# Recognition of a LytR/AlgR Regulator by an Antibody Fv

An arginine projected from a helix at one side of a binding site otherwise built from strands and loops. It belonged to the target, a LytR/AlgR family response regulator transcription factor from Bacteroides, possibly represented here by a single domain.

Target sequence: MDETDKTLTTDCIYLKNGEFFYKYLYSEIYYIVVSGRCCNIYLSPDKTIKLPLPMTLTELTDFLPMDIFIRAHRSYIVNIQHIERIVGNTLYVGEVVVPIGREYKKEVYSRLNIAGLPSKQ

Starting antibody Fv: VH: QVQLKESGPGLVAPSQSLSITCTVSGFSLTILGVNWVRQPPGKGLEWLGMISNHGNPSYNSALKSRLSISKDNSKSQVFLKMNSLHTDDTARYYCARNNTLIMDYWGQGTTLTVSS VL: DIQMTQSPASLSASVGETVTITCRASGNDDNDVAWYQQKQGKSPQLLVYYDDNLFDGVPSRFSGSGSGTQYSLKINSLQPEDFGSYYCQHLSDGPRTFGGGTKLEIK

Folding the sequences together gives this model.
Amino acid sequence: MDETDKTLTTDCIYLKNGEFFYKYLYSEIYYIVVSGRCCNIYLSPDKTIKLPLPMTLTELTDFLPMDIFIRAHRSYIVNIQHIERIVGNTLYVGEVVVPIGREYKKEVYSRLNIAGLPSKQ
Amino acid sequence: QVQLKESGPGLVAPSQSLSITCTVSGFSLTILGVNWVRQPPGKGLEWLGMISNHGNPSYNSALKSRLSISKDNSKSQVFLKMNSLHTDDTARYYCARNNTLIMDYWGQGTTLTVSS
Amino acid sequence: DIQMTQSPASLSASVGETVTITCRASGNDDNDVAWYQQKQGKSPQLLVYYDDNLFDGVPSRFSGSGSGTQYSLKINSLQPEDFGSYYCQHLSDGPRTFGGGTKLEIK
């Protein structure tokens, strides 16, 4: 099997939506946000899908390459490649404001290549 | 440029219903939702409810039985309906863009007076 | 629902002074607050969200802080254009709540 072998599949994740597991390329995932018992996966600034959340967001990070994604908030995982701006406690993905939770701020800033700020926490 | 503009009836009799339209531009209602907030004369801000980008409304629990929020994505419009109006519902009504958890852009508001 | 208790309800200060407005949340869900300014006769405008994020065009004399359930908005070197009302909002996925407001009057 070409796309479902974990050792052979380096660029996508399969997530359950109804009866099927659908393929989502990492490059296509902008961010994932949890609201209630569902998660929203934003594939572009004007496209979203809504899935039942079968696991905690922490558990979902076990299936995502965290060299591509970062946990920015207890409710948000963001694709680093799609972060357009950062200031203070906020990431911007297009027009969407993504909060940086207090527990996550040090890790977020350490993961981003911000000129002049490599030791800023 | 992000803009929101409220349009409503201005004056309504008690026991009637309110319908206010928020027309938005500069963003898509499929990506970001809209909040409704009111302010009685000389009073503070009171959140009424919101509708998410997915079309799921949520409401102030004290007002839930009288409120309905809906939208039309293709017309870039959000609708607030409130039934069984009282004179205490006299207020300025705002719509504001919901960006994750904050209200980053606000309309100018429209005044509703409930008077016999 | 999280209730926000804002104080003081009103405040008078002179140009050049530093003022602090506080909000206390009724419970802690690890979220932060946003602060809004409403000048007389105008719509609310976002000032500060999270600890130190200024919205576009907001002067650096505004700053926010907080931990646990206690949050503050600080205005350094008060200017005449800062006259108006200030509201905190709990940042929550659920129902949103505003503090009762603080009317800031310039002496």

Residues were numbered sequentially along each chain, without an antibody numbering scheme. All structures and effects were computed, and none was confirmed by experiment.

That arginine, target R102, began in a salt bridge with light D32. Heavy CDR-H3 ran along target E95 to V97, while CDR-H1 and CDR-H2 faced the region around target Y42. Each candidate was made from the parent sequence, meaning the best design so far, and compared with it.

## The central strand and its flanks

The first candidate combined heavy N99->K, light D30->Y and light N31->H, and predicted affinity fell sharply. Heavy N99 had hydrogen-bonded to the backbone of target E95 and V97, a task that suits a short amide better than a long lysine. Light D30 had sat near the like-charged target E103, and light N31 had only grazed the target. The candidate could not be placed reliably, so the cause remained uncertain.

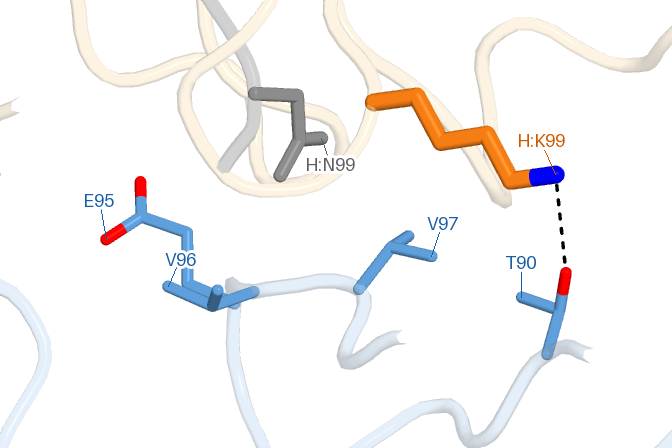
Heavy N99->K near target T90, E95, V96 and V97, with the old side chain gray, the new one orange and target residues blue. Throughout, dashed lines are the polar contacts of just the one model drawn; only those that persist from model to model count as bonds in the text.

Heavy N53->R left predicted affinity about level. The asparagine had hydrogen-bonded to target Y42, whereas the arginine lay against that ring and bonded to the backbone of target P45. Losses elsewhere, including the salt bridge from heavy R97 to target E95, may have offset any gain. The parent sequence was retained.

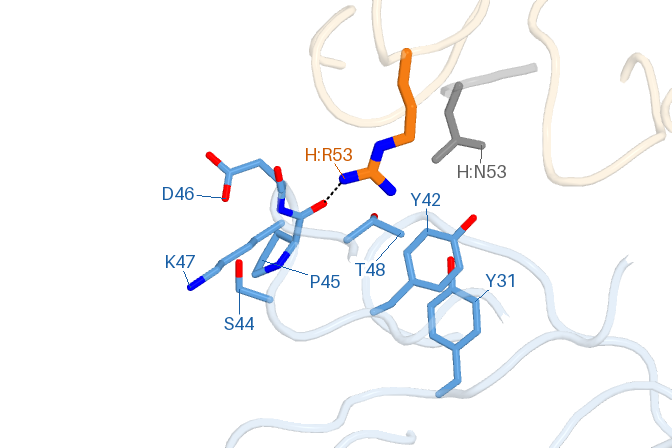
Heavy N53->R beside target Y31, Y42 and P45.

With heavy I102->A, predicted affinity was essentially unchanged. The isoleucine had only brushed target V97, and the alanine made no lasting contact, suggesting that the hydrophobic bulk had contributed little. The light chain gained hydrogen bonds to target T90, Y92 and I100 without evident benefit, and the substitution was not kept.

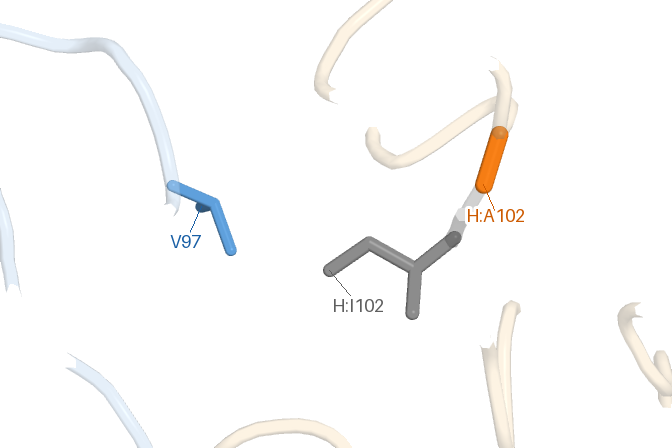
Heavy I102->A next to target V97.

## CDR-L2 and CDR-H1

Light Y50->P caused a large fall in predicted affinity. The tyrosine had rested on target P99, a favorable pairing of an aromatic face with a proline ring. The substitution removed that face and may also have distorted CDR-L2, although no dependable complex emerged to show it.

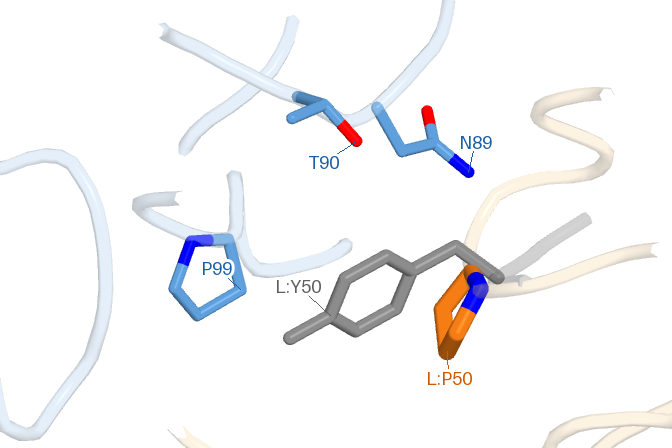
Light Y50->P, laid onto the parent's pose, with target N89, T90 and P99.

When heavy I31->L, heavy R97->T and light D52->G were combined, predicted affinity fell steeply. Heavy I31 had nestled against target P45 and D46, heavy R97 had paired with target E95, and light D52 had scarcely reached target N89. Altered shape, lost charge or a looser backbone could each have mattered, and the new binding mode was unresolved.

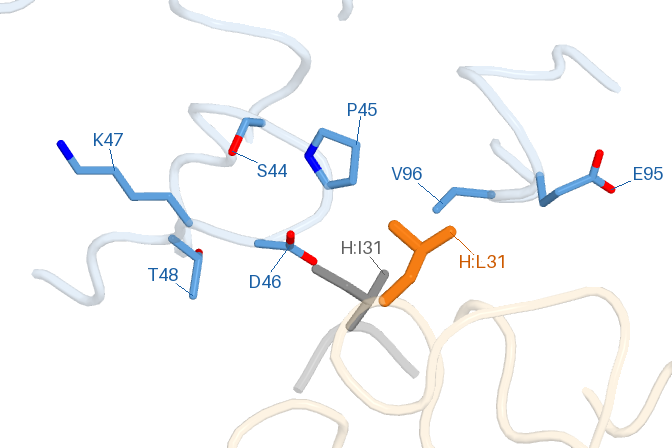
Heavy I31->L at the target loop containing P45 and D46.

Light N53->S made no appreciable difference to predicted affinity. Serine preserved the hydrogen bond to target T90 but gave up the contacts with target N89. Light Y50 gained contacts with target T90 and V97, perhaps in compensation. A smaller polar residue thus seemed tolerable, but the parent sequence stood.

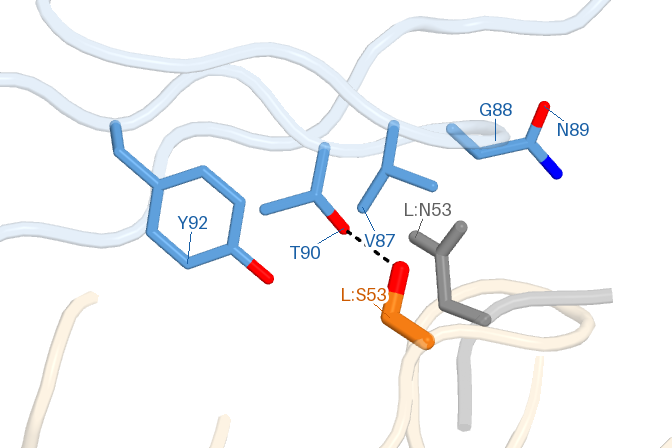
Light N53->S facing target N89, T90 and Y92.

The next candidate carried heavy I31->F, heavy L32->T and light N53->F, and its predicted affinity fell far below the parent's. Phenylalanine may have crowded the target P45 loop at heavy 31, and at light 53 it could not supply the side-chain hydrogen bonds to target N89 and T90. Heavy L32 had been only marginally in touch with target V96. Without a trustworthy structure, these effects could not be separated.

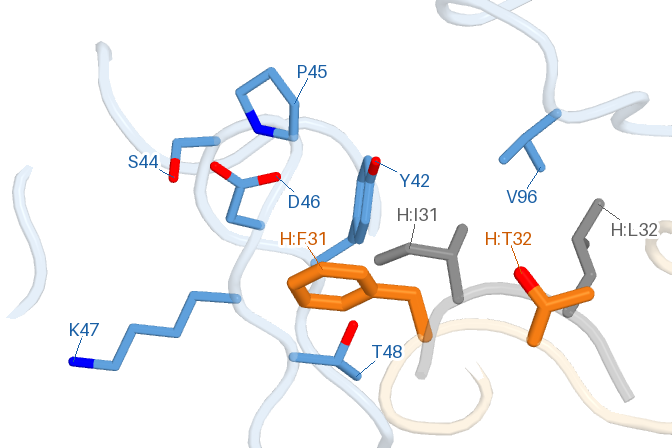
Heavy I31->F and L32->T near target P45, D46 and V96.

## The heavy-chain loops and the surface from target K50 to P99

Heavy T30->R, heavy H54->D and light D93->E came together, and predicted affinity rose. Heavy H54 had leaned on target N40 and T48, while the aspartate just reached target K50. Heavy R30, like the threonine before it, skimmed target D46 and T48, and light E93 lost the faint contacts of its predecessor. Both new heavy-chain charges lay near opposite charges, which may have helped, as may new hydrogen bonds from light Y49 to target T90 and from light N53 to the backbone of target I100. The direct contacts did not clearly explain the rise. This candidate became the parent sequence.

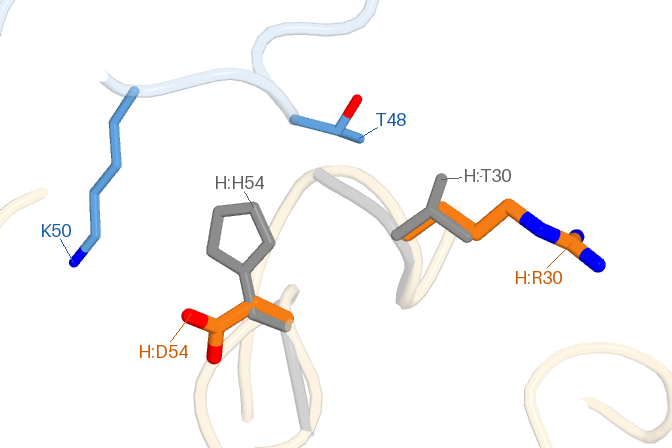
Heavy H54->D and T30->R with target T48 and K50, the old binder laid onto the new pose.

Heavy R97->S, N99->H and I102->R lowered predicted affinity greatly. Serine could not maintain the salt bridge to target E95, and histidine probably fitted the backbone of target E95 and V97 less well than asparagine. Heavy I102 had been peripheral, and the complex was too uncertain to show where its replacement went.

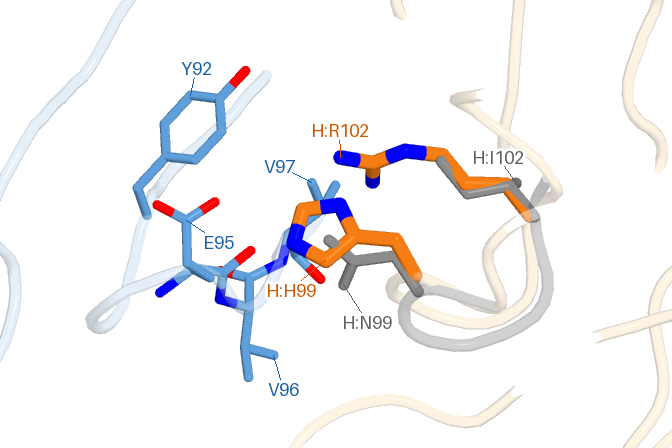
Heavy N99->H and I102->R, laid onto the parent's pose, near target Y92, E95, V96 and V97.

For heavy R97->N with light Y50->W and D52->E, predicted affinity fell. Heavy N97 no longer reached target E95. Light W50 stayed on target P99 but exchanged target H73 and Y76 for V97 and V98, while light E52 kept the parent's salt bridge to target R102 and added a hydrogen bond to target N89. The antibody shifted, and both heavy N99 and light Y49 lost packing against target V97. The larger ring may have displaced its neighbors, but it was not tested alone.

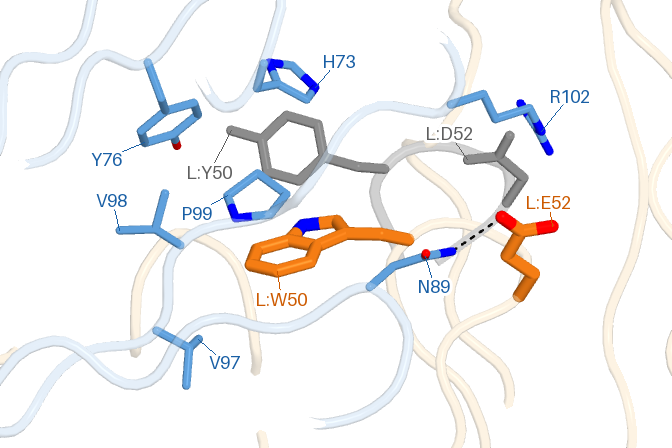
Light Y50->W and D52->E among target H73, Y76, N89, V97, P99 and R102.

Heavy N53->I, heavy I102->Y and light N53->I brought a steep fall in predicted affinity. In this parent, heavy N53 bonded to the backbone of target K47, and light N53 to that of target N89 and I100. Isoleucine side chains cannot make such bonds, a plausible cause of the loss. No reliable arrangement was found, leaving the tyrosine's role unknown.

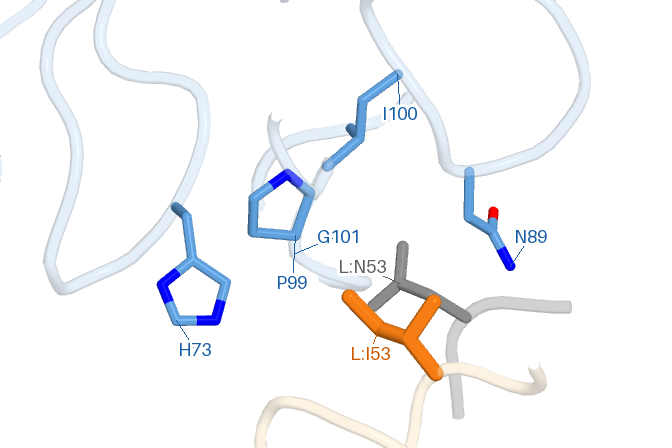
Light N53->I near target N89, P99 and I100.

Heavy N56->D, L101->V and I102->K brought a rise in predicted affinity. These positions had previously made little or no contact. Now heavy D56 formed a salt bridge with target K50, heavy V101 settled against target P99, and heavy K102 hydrogen-bonded to target Y92. The antibody shifted, gaining salt bridges from heavy D54 to target K50 and from light D30 to target R74, while losing others, including that of heavy R97 to target E95. Each new side chain had a chemically suitable partner, so none could take sole credit. All were carried forward.

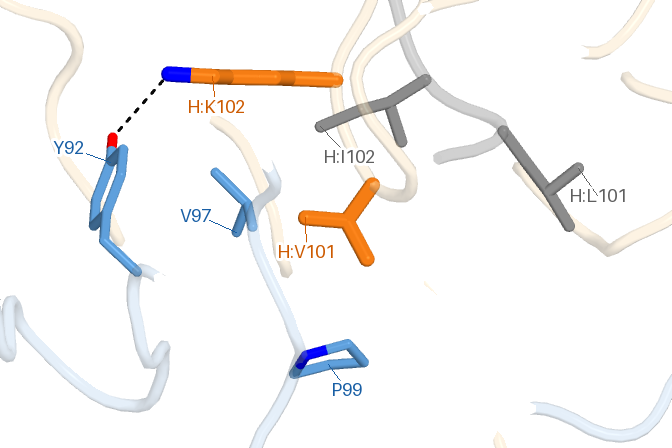
Heavy I102->K and L101->V against target Y92, V97 and P99.

## CDR-H2 and the polar patch around target Y42

With heavy D54->A, heavy N99->E and light D51->E, predicted affinity fell sharply. Alanine removed the charge paired with target K50. Glutamate at heavy 99 lacked the amide's hydrogen-bond donor and would have put an acid near target E95, while the longer light E51 might have strained the salt bridge to target R102. These remained inferences, since the candidate had no well-defined placement.

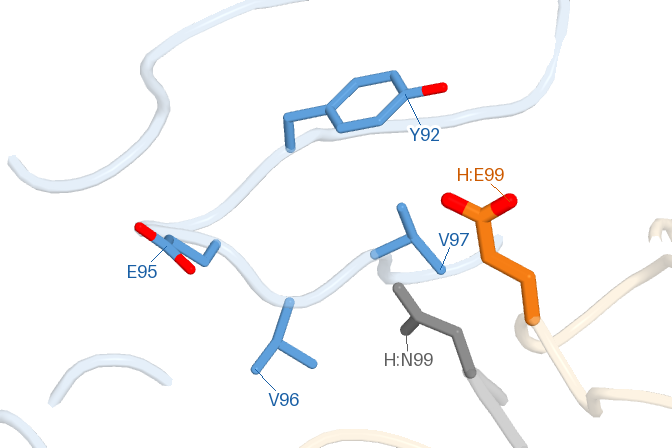
Heavy N99->E beside target Y92, E95, V96 and V97.

Heavy N53->R was tried again on the current parent sequence, and predicted affinity rose. Where the asparagine had merely grazed target T48, the arginine lay along target Y42 and hydrogen-bonded to target Y31 and the backbone of target P45. Neighboring heavy D54 traded its salt bridge for hydrogen bonds to target Y42 and T48. Because the same substitution had earlier been neutral, its value apparently depended on the intervening changes, perhaps the nearby aspartates or the shifted pose. The arginine was kept.

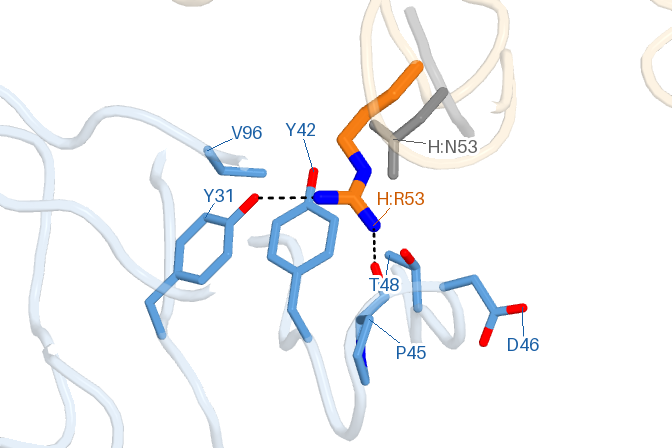
Heavy N53->R with target Y31, Y42, P45 and T48.

After heavy D54->Y, predicted affinity fell by a wide margin. Tyrosine still bonded to target N40 and rested against target N40 and T48, but it lost the aspartate's hydrogen bonds to target Y42 and T48 and its contact with target K50. Heavy R30 and L32 also lost packing, and light D30 lost a salt bridge to target R102. This isolated substitution suggested that the polar patch suited a compact carboxylate much better than a bulky neutral ring.

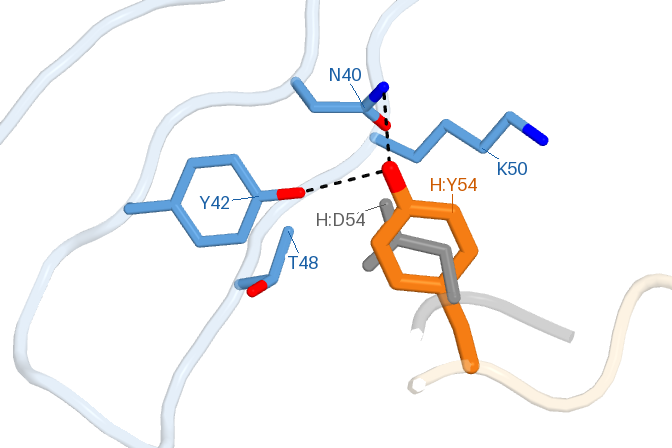
Heavy D54->Y among target N40, Y42, T48 and K50.

A candidate bearing heavy I31->H, D54->S and N99->Y showed a large fall in predicted affinity. Histidine replaced the aliphatic contact with target P45 and D46, serine was probably too short to reproduce the aspartate's hydrogen bonds, and tyrosine put a large ring where an amide had met the target backbone. The modelled complex was too doubtful to apportion the loss, and the parent sequence was retained.

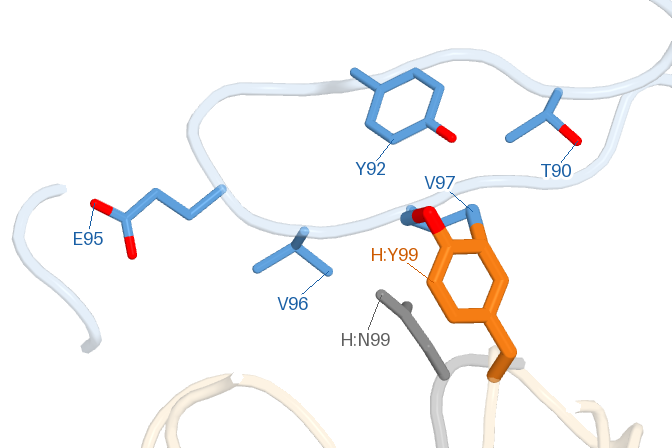
Heavy N99->Y near target T90, Y92, E95, V96 and V97.

## The assembled interface

The best design carried heavy T30->R, N53->R, H54->D, N56->D, L101->V and I102->K, together with light D93->E. Its predicted affinity was far above that of the starting antibody, and its interface was modelled with confidence.

Final sequence: VH: QVQLKESGPGLVAPSQSLSITCTVSGFSLRILGVNWVRQPPGKGLEWLGMISRDGDPSYNSALKSRLSISKDNSKSQVFLKMNSLHTDDTARYYCARNNTVKMDYWGQGTTLTVSS VL: DIQMTQSPASLSASVGETVTITCRASGNDDNDVAWYQQKQGKSPQLLVYYDDNLFDGVPSRFSGSGSGTQYSLKINSLQPEDFGSYYCQHLSEGPRTFGGGTKLEIK

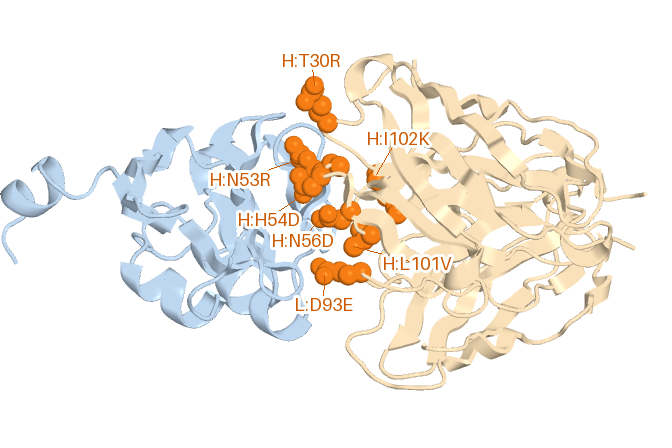
The whole final complex, with the target pale blue, the binder pale orange and side chains that differed from the start as orange spheres.

The predictions favored a charged, hydrogen-bonding CDR-H2. Arginine at heavy 53, lying along target Y42, and a compact aspartate at heavy 54 had the clearest support, although the arginine helped only in the later background. Aspartate at heavy 56 facing target K50, valine at heavy 101 on target P99 and lysine at heavy 102 reaching target Y92 were favored as a group.

Among the retained positions, heavy N99 and T100 offered short polar groups to the target backbone around V97, heavy I31 met the target P45 loop, light Y50 laid an aromatic ring on target P99, and light D30 and D51 paired their acids with target R102. Light 53 accepted asparagine or serine.

The predictions argued most directly against proline at light 50 and tyrosine at heavy 54. They also disfavored every candidate that replaced heavy N99 or I31 or made light 53 hydrophobic, though those substitutions always came with others.